Mutations in a minibinder directed at a DtxR family repressor

An arginine set between a glutamate and an aspartate on one helical face was the most distinctive residue of the site, with a stretch of aliphatic side chains beside it. The target was the DtxR family iron-dependent repressor of Hydrogenispora ethanolica, and the binder was a helical protein of 83 residues. All structures and outcomes described here came from computation, and none was measured in an experiment.

Target sequence: MDSTPISPSLEDYLEEILDLKAENGTIRVTDLAEKLQVAKSSVNQAVAKLVDLKLLVHERYGPLELTELGEAKARKVRERHEILKRFFSDILRVDPKTAEKDACSIEHYISPVTMEKLVDYLTGLIQSGPGKGGGTGEKE

Starting binder sequence: SSSSLSERIDRRARKYAEAIGKNYGLSEKVVNEFLDFWRRNKEDLTVDEAEDFVDRLAEKYGVNPIAEAMLDILLLILMRKMQ

Modelled complex:
Amino acid sequence: MDSTPISPSLEDYLEEILDLKAENGTIRVTDLAEKLQVAKSSVNQAVAKLVDLKLLVHERYGPLELTELGEAKARKVRERHEILKRFFSDILRVDPKTAEKDACSIEHYISPVTMEKLVDYLTGLIQSGPGKGGGTGEKE
Amino acid sequence: SSSSLSERIDRRARKYAEAIGKNYGLSEKVVNEFLDFWRRNKEDLTVDEAEDFVDRLAEKYGVNPIAEAMLDILLLILMRKMQ
């Protein structure tokens, strides 16, 4: 699978492009600039990098379109975000607003090995039942 | 091959969904409906579609909040393994 890392800021752009596509169908540089609260020049630089990486297609003055590879990478970022958010809110019992903020802050920086260990831990909770005192206690 | 990987992931999905049913009190009907959804949608499932399905499943059968959380987490784990 494509494991080529991209910078955290480019991951933010990909994730946001995926979200805006779901909302509006068509995405422009101005939409990203407003949503991310950054200058259009910063957006244009990021778009150029994403096009060079073959994650995005952008004709001058036209809409932004994710490539198949770009969409796959954006979905991976979104899935990582949701796993972290669920861990914080549903397992650690962090309030939903703080869990969302912390997931957003951490999702781009967590190392792959740490993420895999988290997934292993969550899988273990599924197999072993509720942590202490409360569960049916059945394992397989 | 990808079909062999997909079959292994399907077996894990059944094992884990059945574990949630056993440990958090889901009926066999709920577990089977979850697994049916996974088998039909696994190739192209988005996070939003997954969340929406689990919400609807929980509403339909009155699934308790902890079991619902475990189904959400399981679906995300399975989606990650498909990639």

In the starting model, binder helices 3 and 4 met that arginine, the target's Arg86, and its neighbours Glu82 and Asp90. Helix 4 also lay against the target's Ile83, Ile91, Val119 and Leu122, while helix 1 covered Thr123, Ile126 and Gln127. Every mutation was made in the binder, and each variant was built on and compared with the incumbent, the best design up to that point.

The first variant combined E51R, D72H, K81E and Q83N. Binder Glu51 and Asp72 had both formed salt bridges with the target's Arg86, Gln83 had hydrogen-bonded to its Glu79, and Lys81 had lacked a stable partner. The variant scored far below the starting design and was discarded. It could not be placed reliably on the target. Repulsion between the new arginine and Arg86 may have contributed, but no single mutation could be blamed.

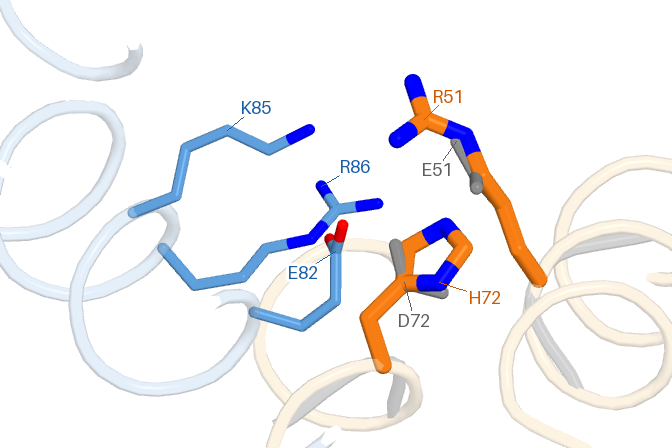
E51R and D72H laid onto the earlier pose near target Glu82, Lys85 and Arg86, with old side chains gray, new ones orange and target residues blue. Dashes in these pictures mark polar contacts in a single prediction; the discussion ignores those that don't recur across predictions.

K15M replaced a helix 1 lysine that only grazed the target's Gln127. It was predicted to be harmless, and the incumbent stayed. Methionine made equally little contact, so charge probably mattered little at this peripheral position.

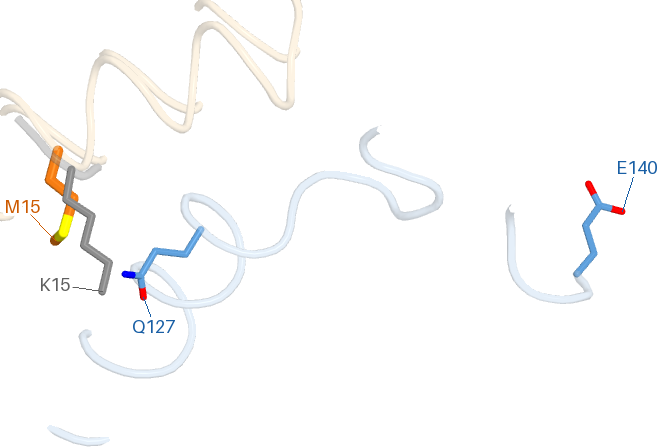
K15M with target Gln127 and Glu140.

E51Y and R80Y were tried together. Binder Glu51 had paired with the target's Arg86 but sat close to the like-charged Glu82, and binder Arg80 had formed a salt bridge with Glu116. The pair was predicted to improve binding, and the variant became the incumbent. Tyr51 lay against Glu82 and hydrogen-bonded to it, while Tyr80 rested on the target's Ile83, Met115 and Val119. Relief of acid-to-acid repulsion and burial of a nonpolar patch under an aromatic ring were both plausible causes.

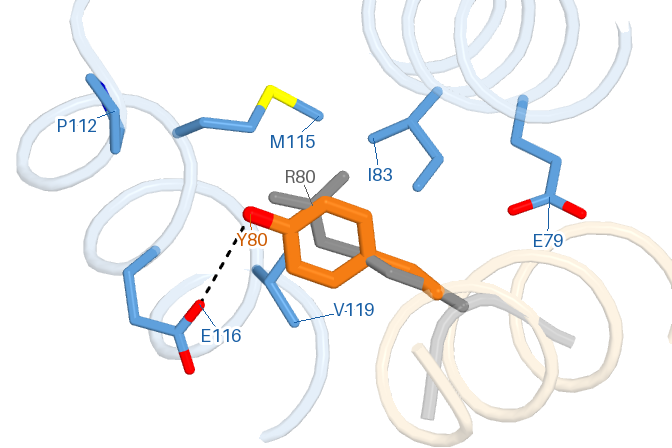
R80Y with target Glu79, Ile83, Met115, Glu116 and Val119.

K22R changed a binder lysine with no lasting target contact, and the accompanying Y51A removed the ring that engaged the target's Glu82. The variant scored level with the incumbent and was not kept. Neither new side chain held a contact. Tyr51 therefore appeared dispensable, suggesting that the earlier gain owed more to Tyr80 or to the removal of Glu51.

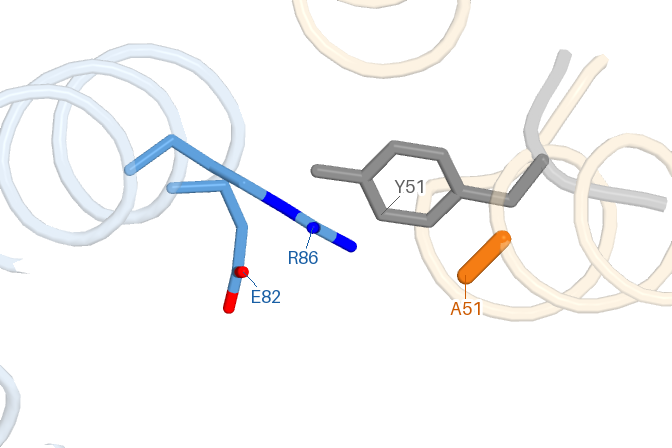
Y51A with target Glu82 and Arg86.

Another variant carried K22T, T46N, A69I and I77L. Of the binder residues replaced, Lys22 was free, Thr46 brushed the target's Arg75, Ala69 brushed Arg86 and Asp90, and Ile77 sat on Val119, Leu122 and Thr123. By the model, it was about as likely to bind as the incumbent, which remained. Thr22 and Asn46 added nothing, and Ile69 reached Asp90. Leu77 kept Val119 and Leu122 while trading Thr123 for Ile83, so an aliphatic residue of the same size seemed to fill the space adequately.

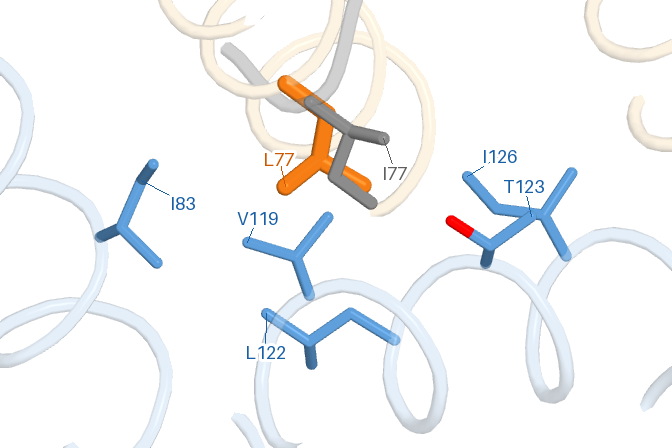
I77L with target Ile83, Val119, Leu122, Thr123 and Ile126.

Y16R and N23F both altered helix 1, where Tyr16 had lain on the target's Thr123 and Gln127 and Asn23 had hydrogen-bonded to the backbone of Ile126. The result was a much poorer predicted binder and was dropped. Arg16 touched Thr123 and Ile126, and Phe23 retained contact with the target's Gly129 and Pro130 but could not make the hydrogen bond. Backbone carbonyls at a helix end lack their usual partners, which suits an amide donor. Losing that bond or placing a charge against Ile126 could each have been costly.

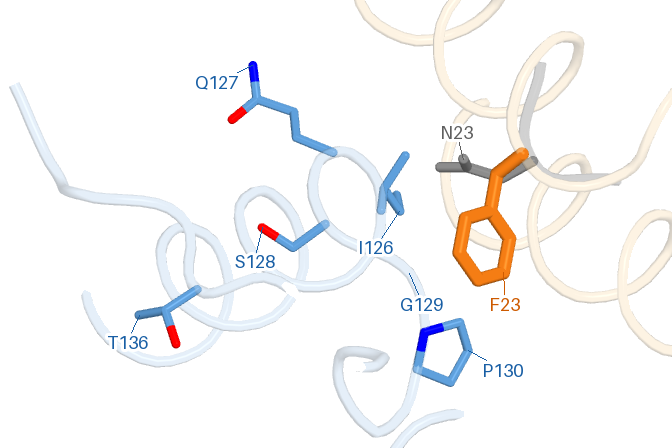
N23F with target Ile126, Gln127, Gly129 and Pro130.

I73V shortened a helix 4 residue that had pressed against the target's Arg86 and Leu122. The mutation was predicted to impair binding, so isoleucine stayed. Valine no longer reached Leu122 and only skimmed Arg86, Asp90 and Ile126. The loss of one carbon apparently left the centre of the interface underfilled.

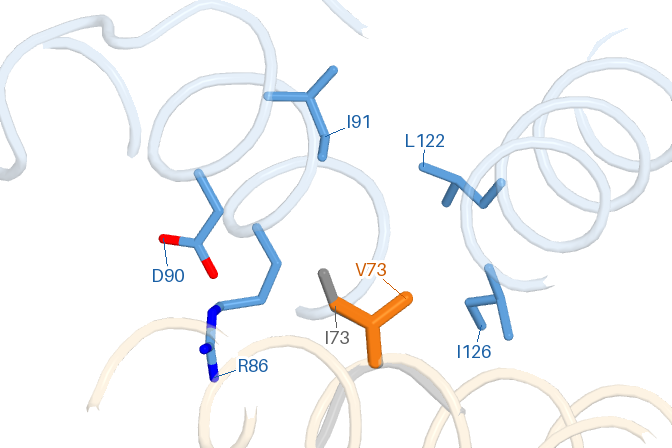
I73V with target Arg86, Asp90, Ile91, Leu122 and Ile126.

I77F put an aromatic ring where the binder's isoleucine had met the target's Val119, Leu122 and Thr123. It was predicted to be very harmful and was rejected. The ring lay instead on Ile83, Met115, Glu116 and Val119, and the binder shifted, costing its Ile20 and Asn23 their contacts with the target's Ile126. A space that accepted isoleucine or leucine was probably too tight for phenylalanine.

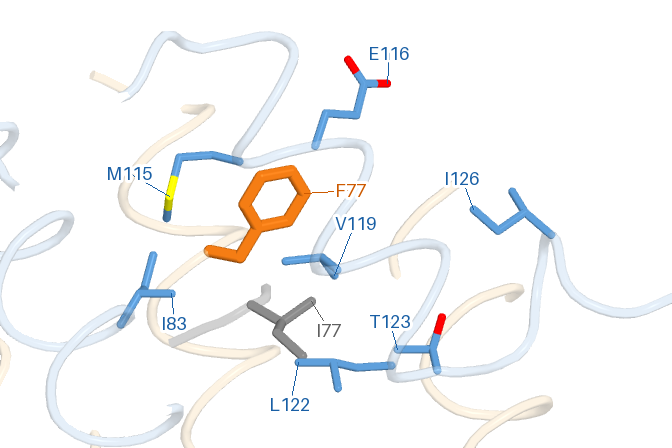
I77F with target Ile83, Met115, Glu116, Val119 and Leu122.

K22Q returned to the helix 1 lysine that had no regular partner on the target. Predicted binding was essentially unchanged, and lysine was retained. Glutamine found no partner either, like arginine and threonine before it.

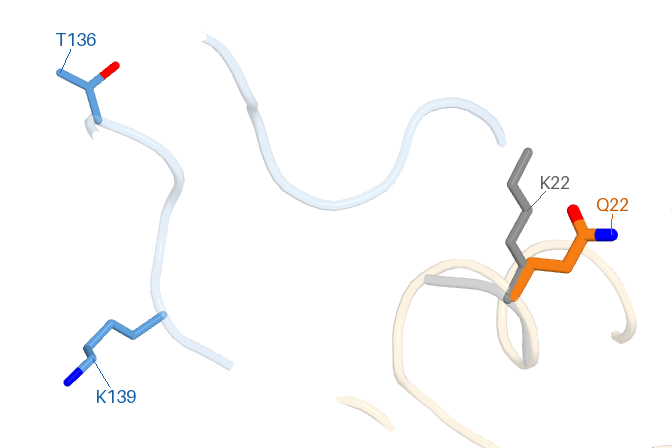
K22Q with target Thr136 and Lys139.

A69S added a hydroxyl to a binder residue that had lightly touched the target's Arg86 and Asp90. This variant was more likely to bind, by the model, and became the incumbent. Ser69 hydrogen-bonded to Asp90. A carboxylate is a good acceptor, which may explain why a small donor helped where the larger, nonpolar isoleucine had brought no evident benefit.

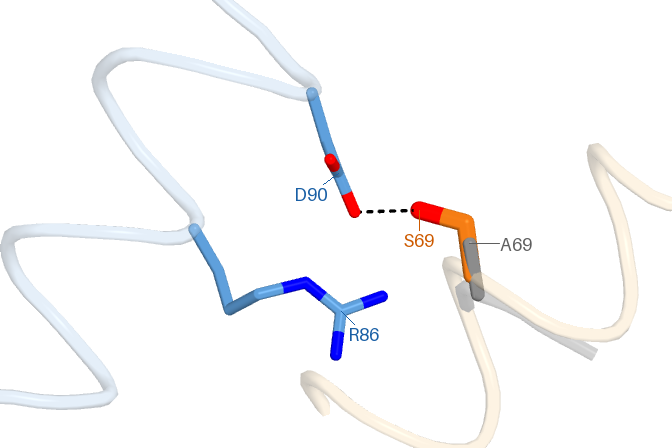
A69S with target Arg86 and Asp90.

M70F, D72K, K81E and Q83N were then introduced together. Binder Met70 had only grazed the target's Ile91 and Ile126, Asp72 had paired with Arg86, Lys81 had brushed Val119, and Gln83 had touched Lys76 and hydrogen-bonded to Glu79. The variant scored above the incumbent and replaced it, carrying all four mutations forward. Phe70 settled onto the target's Ile91, Leu125 and Ile126, while Glu81 and Asn83 behaved like their predecessors. Lys72 stayed against Arg86, exchanging a salt bridge for a like-charge approach, and binder Tyr51 gained a hydrogen bond to that arginine. The added hydrophobic packing of Phe70 was the likeliest benefit, although it was not isolated.

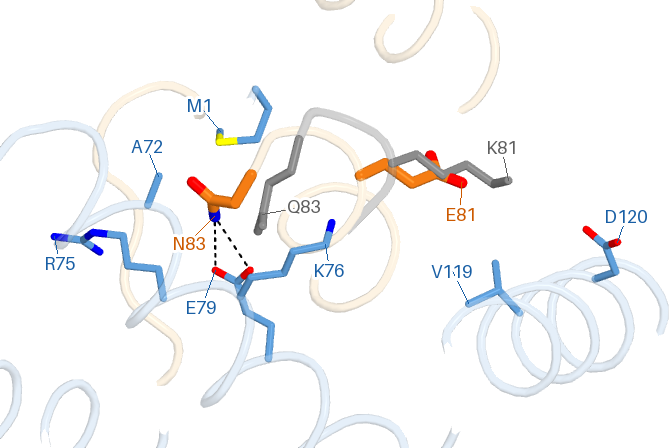
Q83N and K81E with target Lys76, Glu79, Val119 and Asp120.

A19I, Y80I, M82L and N83Q came next. Binder Ala19 had rested on the target's Ile126, and Met82 had made no stable contact. Tyr80 had spanned the target's Lys76, Glu79, Arg80, Ile83 and Met115, and Asn83 had hydrogen-bonded to Glu79. The set was predicted to impair binding and was abandoned. Ile80 kept only Glu79 and Ile83, Gln83 lacked the hydrogen bond, Ile19 moved onto Gln127, and Leu82 stayed free. Since glutamine had made that bond in earlier designs, reduced coverage at position 80 was a more plausible cause, though an unproven one.

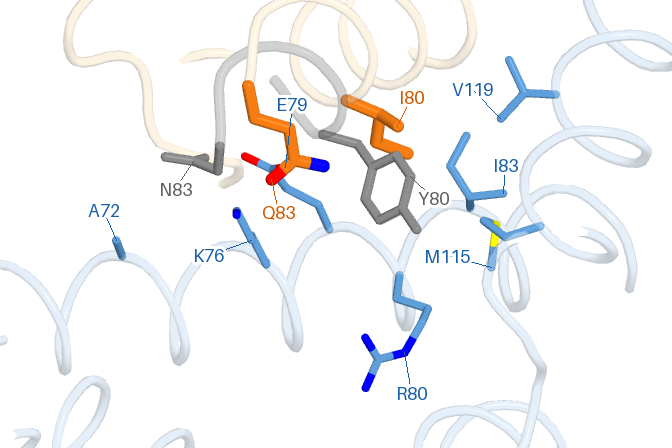
Y80I and N83Q with target Lys76, Glu79, Arg80, Ile83 and Met115.

D44N, L76Y, I77L and E81M formed another set. Binder Asp44 had made a salt bridge with the target's Arg75 while lying near Glu71, and Leu76 had sat on Glu82, Ile83 and Arg86. Ile77 had met Val119, Leu122 and Thr123, and Glu81 had grazed Val119. The variant was far less likely to bind, by the model, and was not adopted. Asn44 lost the salt bridge, Met81 remained marginal, and Leu77 packed as it had when previously tolerated. Tyr76 missed Ile83, and binder Tyr51 lost its hold on Glu82, so crowding by the new ring was the leading suspect.

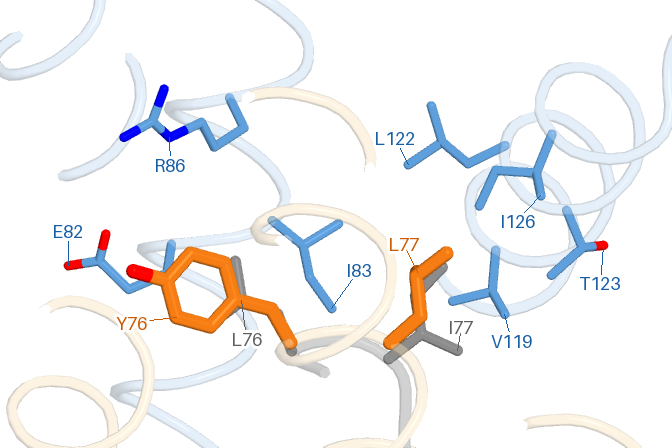
I77L and L76Y with target Glu82, Ile83, Arg86, Val119 and Leu122.

D44E lengthened the binder acid paired with the target's Arg75, and F70Y, made alongside it, added a hydroxyl to the ring on Ile91, Leu125 and Ile126. Together they were predicted to be harmless but no more, and the incumbent stood. Glu44 held no contact, although binder Asp48 formed a salt bridge with the target's Arg78. Tyr70 kept Ile91 and Ile126, which suggested that either ring could cover this patch.

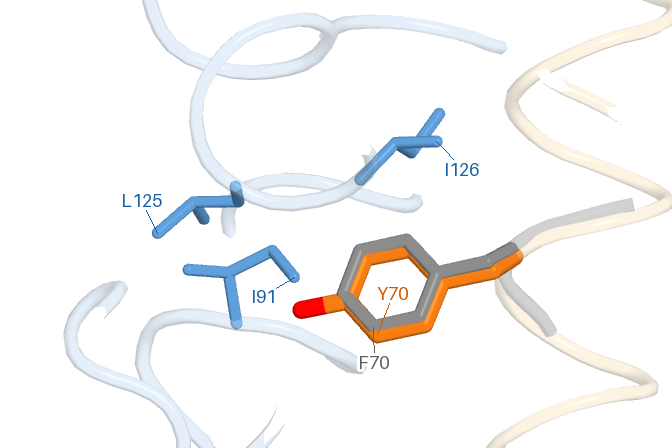
F70Y with target Ile91, Leu125 and Ile126.

L45M changed a binder loop residue that had hydrogen-bonded through its backbone to the target's Arg75. The variant scored about the same as the incumbent and was set aside. Met45 scarcely reached Arg75, and the neighbouring Asp44 lost its salt bridge, implying that this loop contributed little.

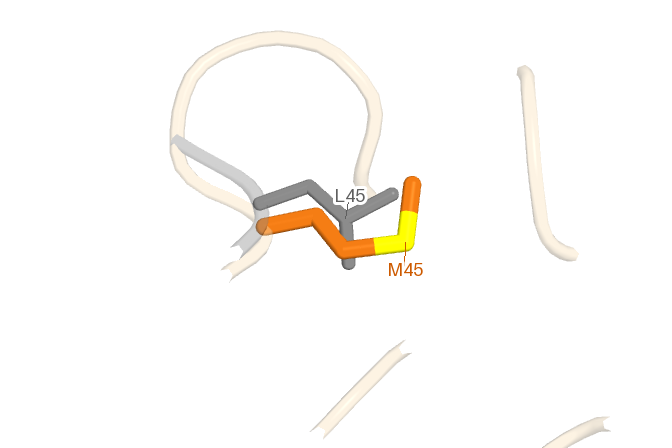
L45M, with no target residue near enough to be drawn.

Y16F removed the hydroxyl from the binder ring lying on the target's Thr123, Ile126 and Gln127. This gave neither a better nor a poorer predicted binder, and tyrosine stayed. Phenylalanine kept the same partners, so the ring probably supplied the useful contact.

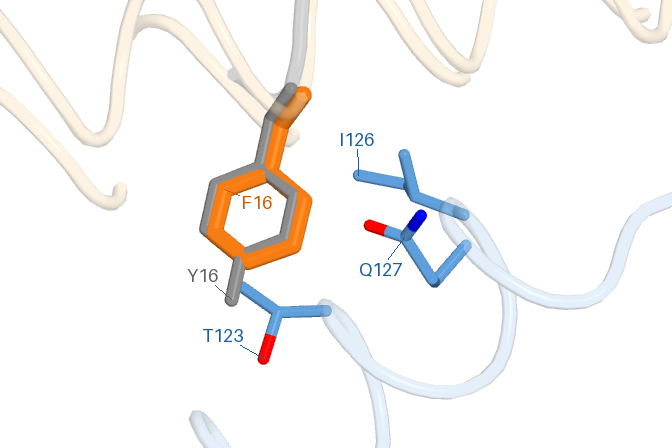
Y16F with target Thr123, Ile126 and Gln127.

D44E was also tried alone, replacing the binder aspartate that lay between the target's Arg75 and Glu71. It was predicted to be neutral and was not carried forward. Glutamate again had no steady partner. The lost attraction to Arg75 may have been offset by relief from Glu71, or both may have been weak.

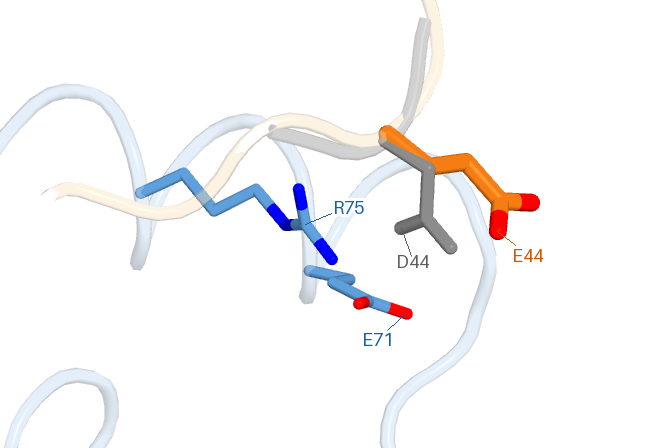
D44E with target Glu71 and Arg75.

The best design overall carried E51Y, A69S, M70F, D72K, R80Y, K81E and Q83N. It was a far better predicted binder than the starting design, and its interface was modelled with confidence.

Final binder sequence: SSSSLSERIDRRARKYAEAIGKNYGLSEKVVNEFLDFWRRNKEDLTVDEAYDFVDRLAEKYGVNPIAESFLKILLLILMYEMN

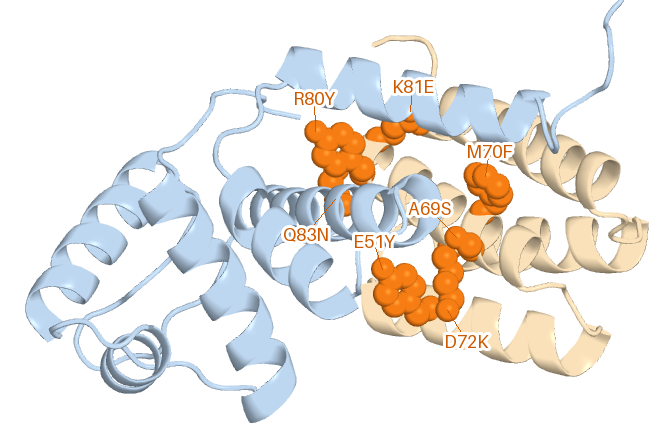
The final complex, with the target pale blue, the binder pale orange and side chains that differ from the start as orange spheres.

The predictions favored close hydrophobic fit along binder helix 4. Position 73 needed the reach of isoleucine toward the target's Leu122, and position 77 took isoleucine or leucine against Val119 and Leu122. Less certainly, because these were changed in groups, the models preferred leucine at 76, an aromatic ring at 70 over the target's Ile91 and Ile126, and tyrosine at 80 over its Ile83 and Met115. Around this core they favored a small hydrogen-bond donor at 69 for the target's Asp90 and, tentatively, a ring at 16 and asparagine at 23 for the helix end around Ile126.

Salt bridges to the target's Arg86 and Arg75 appeared dispensable, and binder positions 15, 22, 44 and 45 offered little. The predictions argued most directly against shrinking position 73 or placing phenylalanine at 77. They also cautioned against arginine at 16 or 51, phenylalanine at 23, histidine at 72, tyrosine at 76 and isoleucine at 80, each seen only alongside other mutations.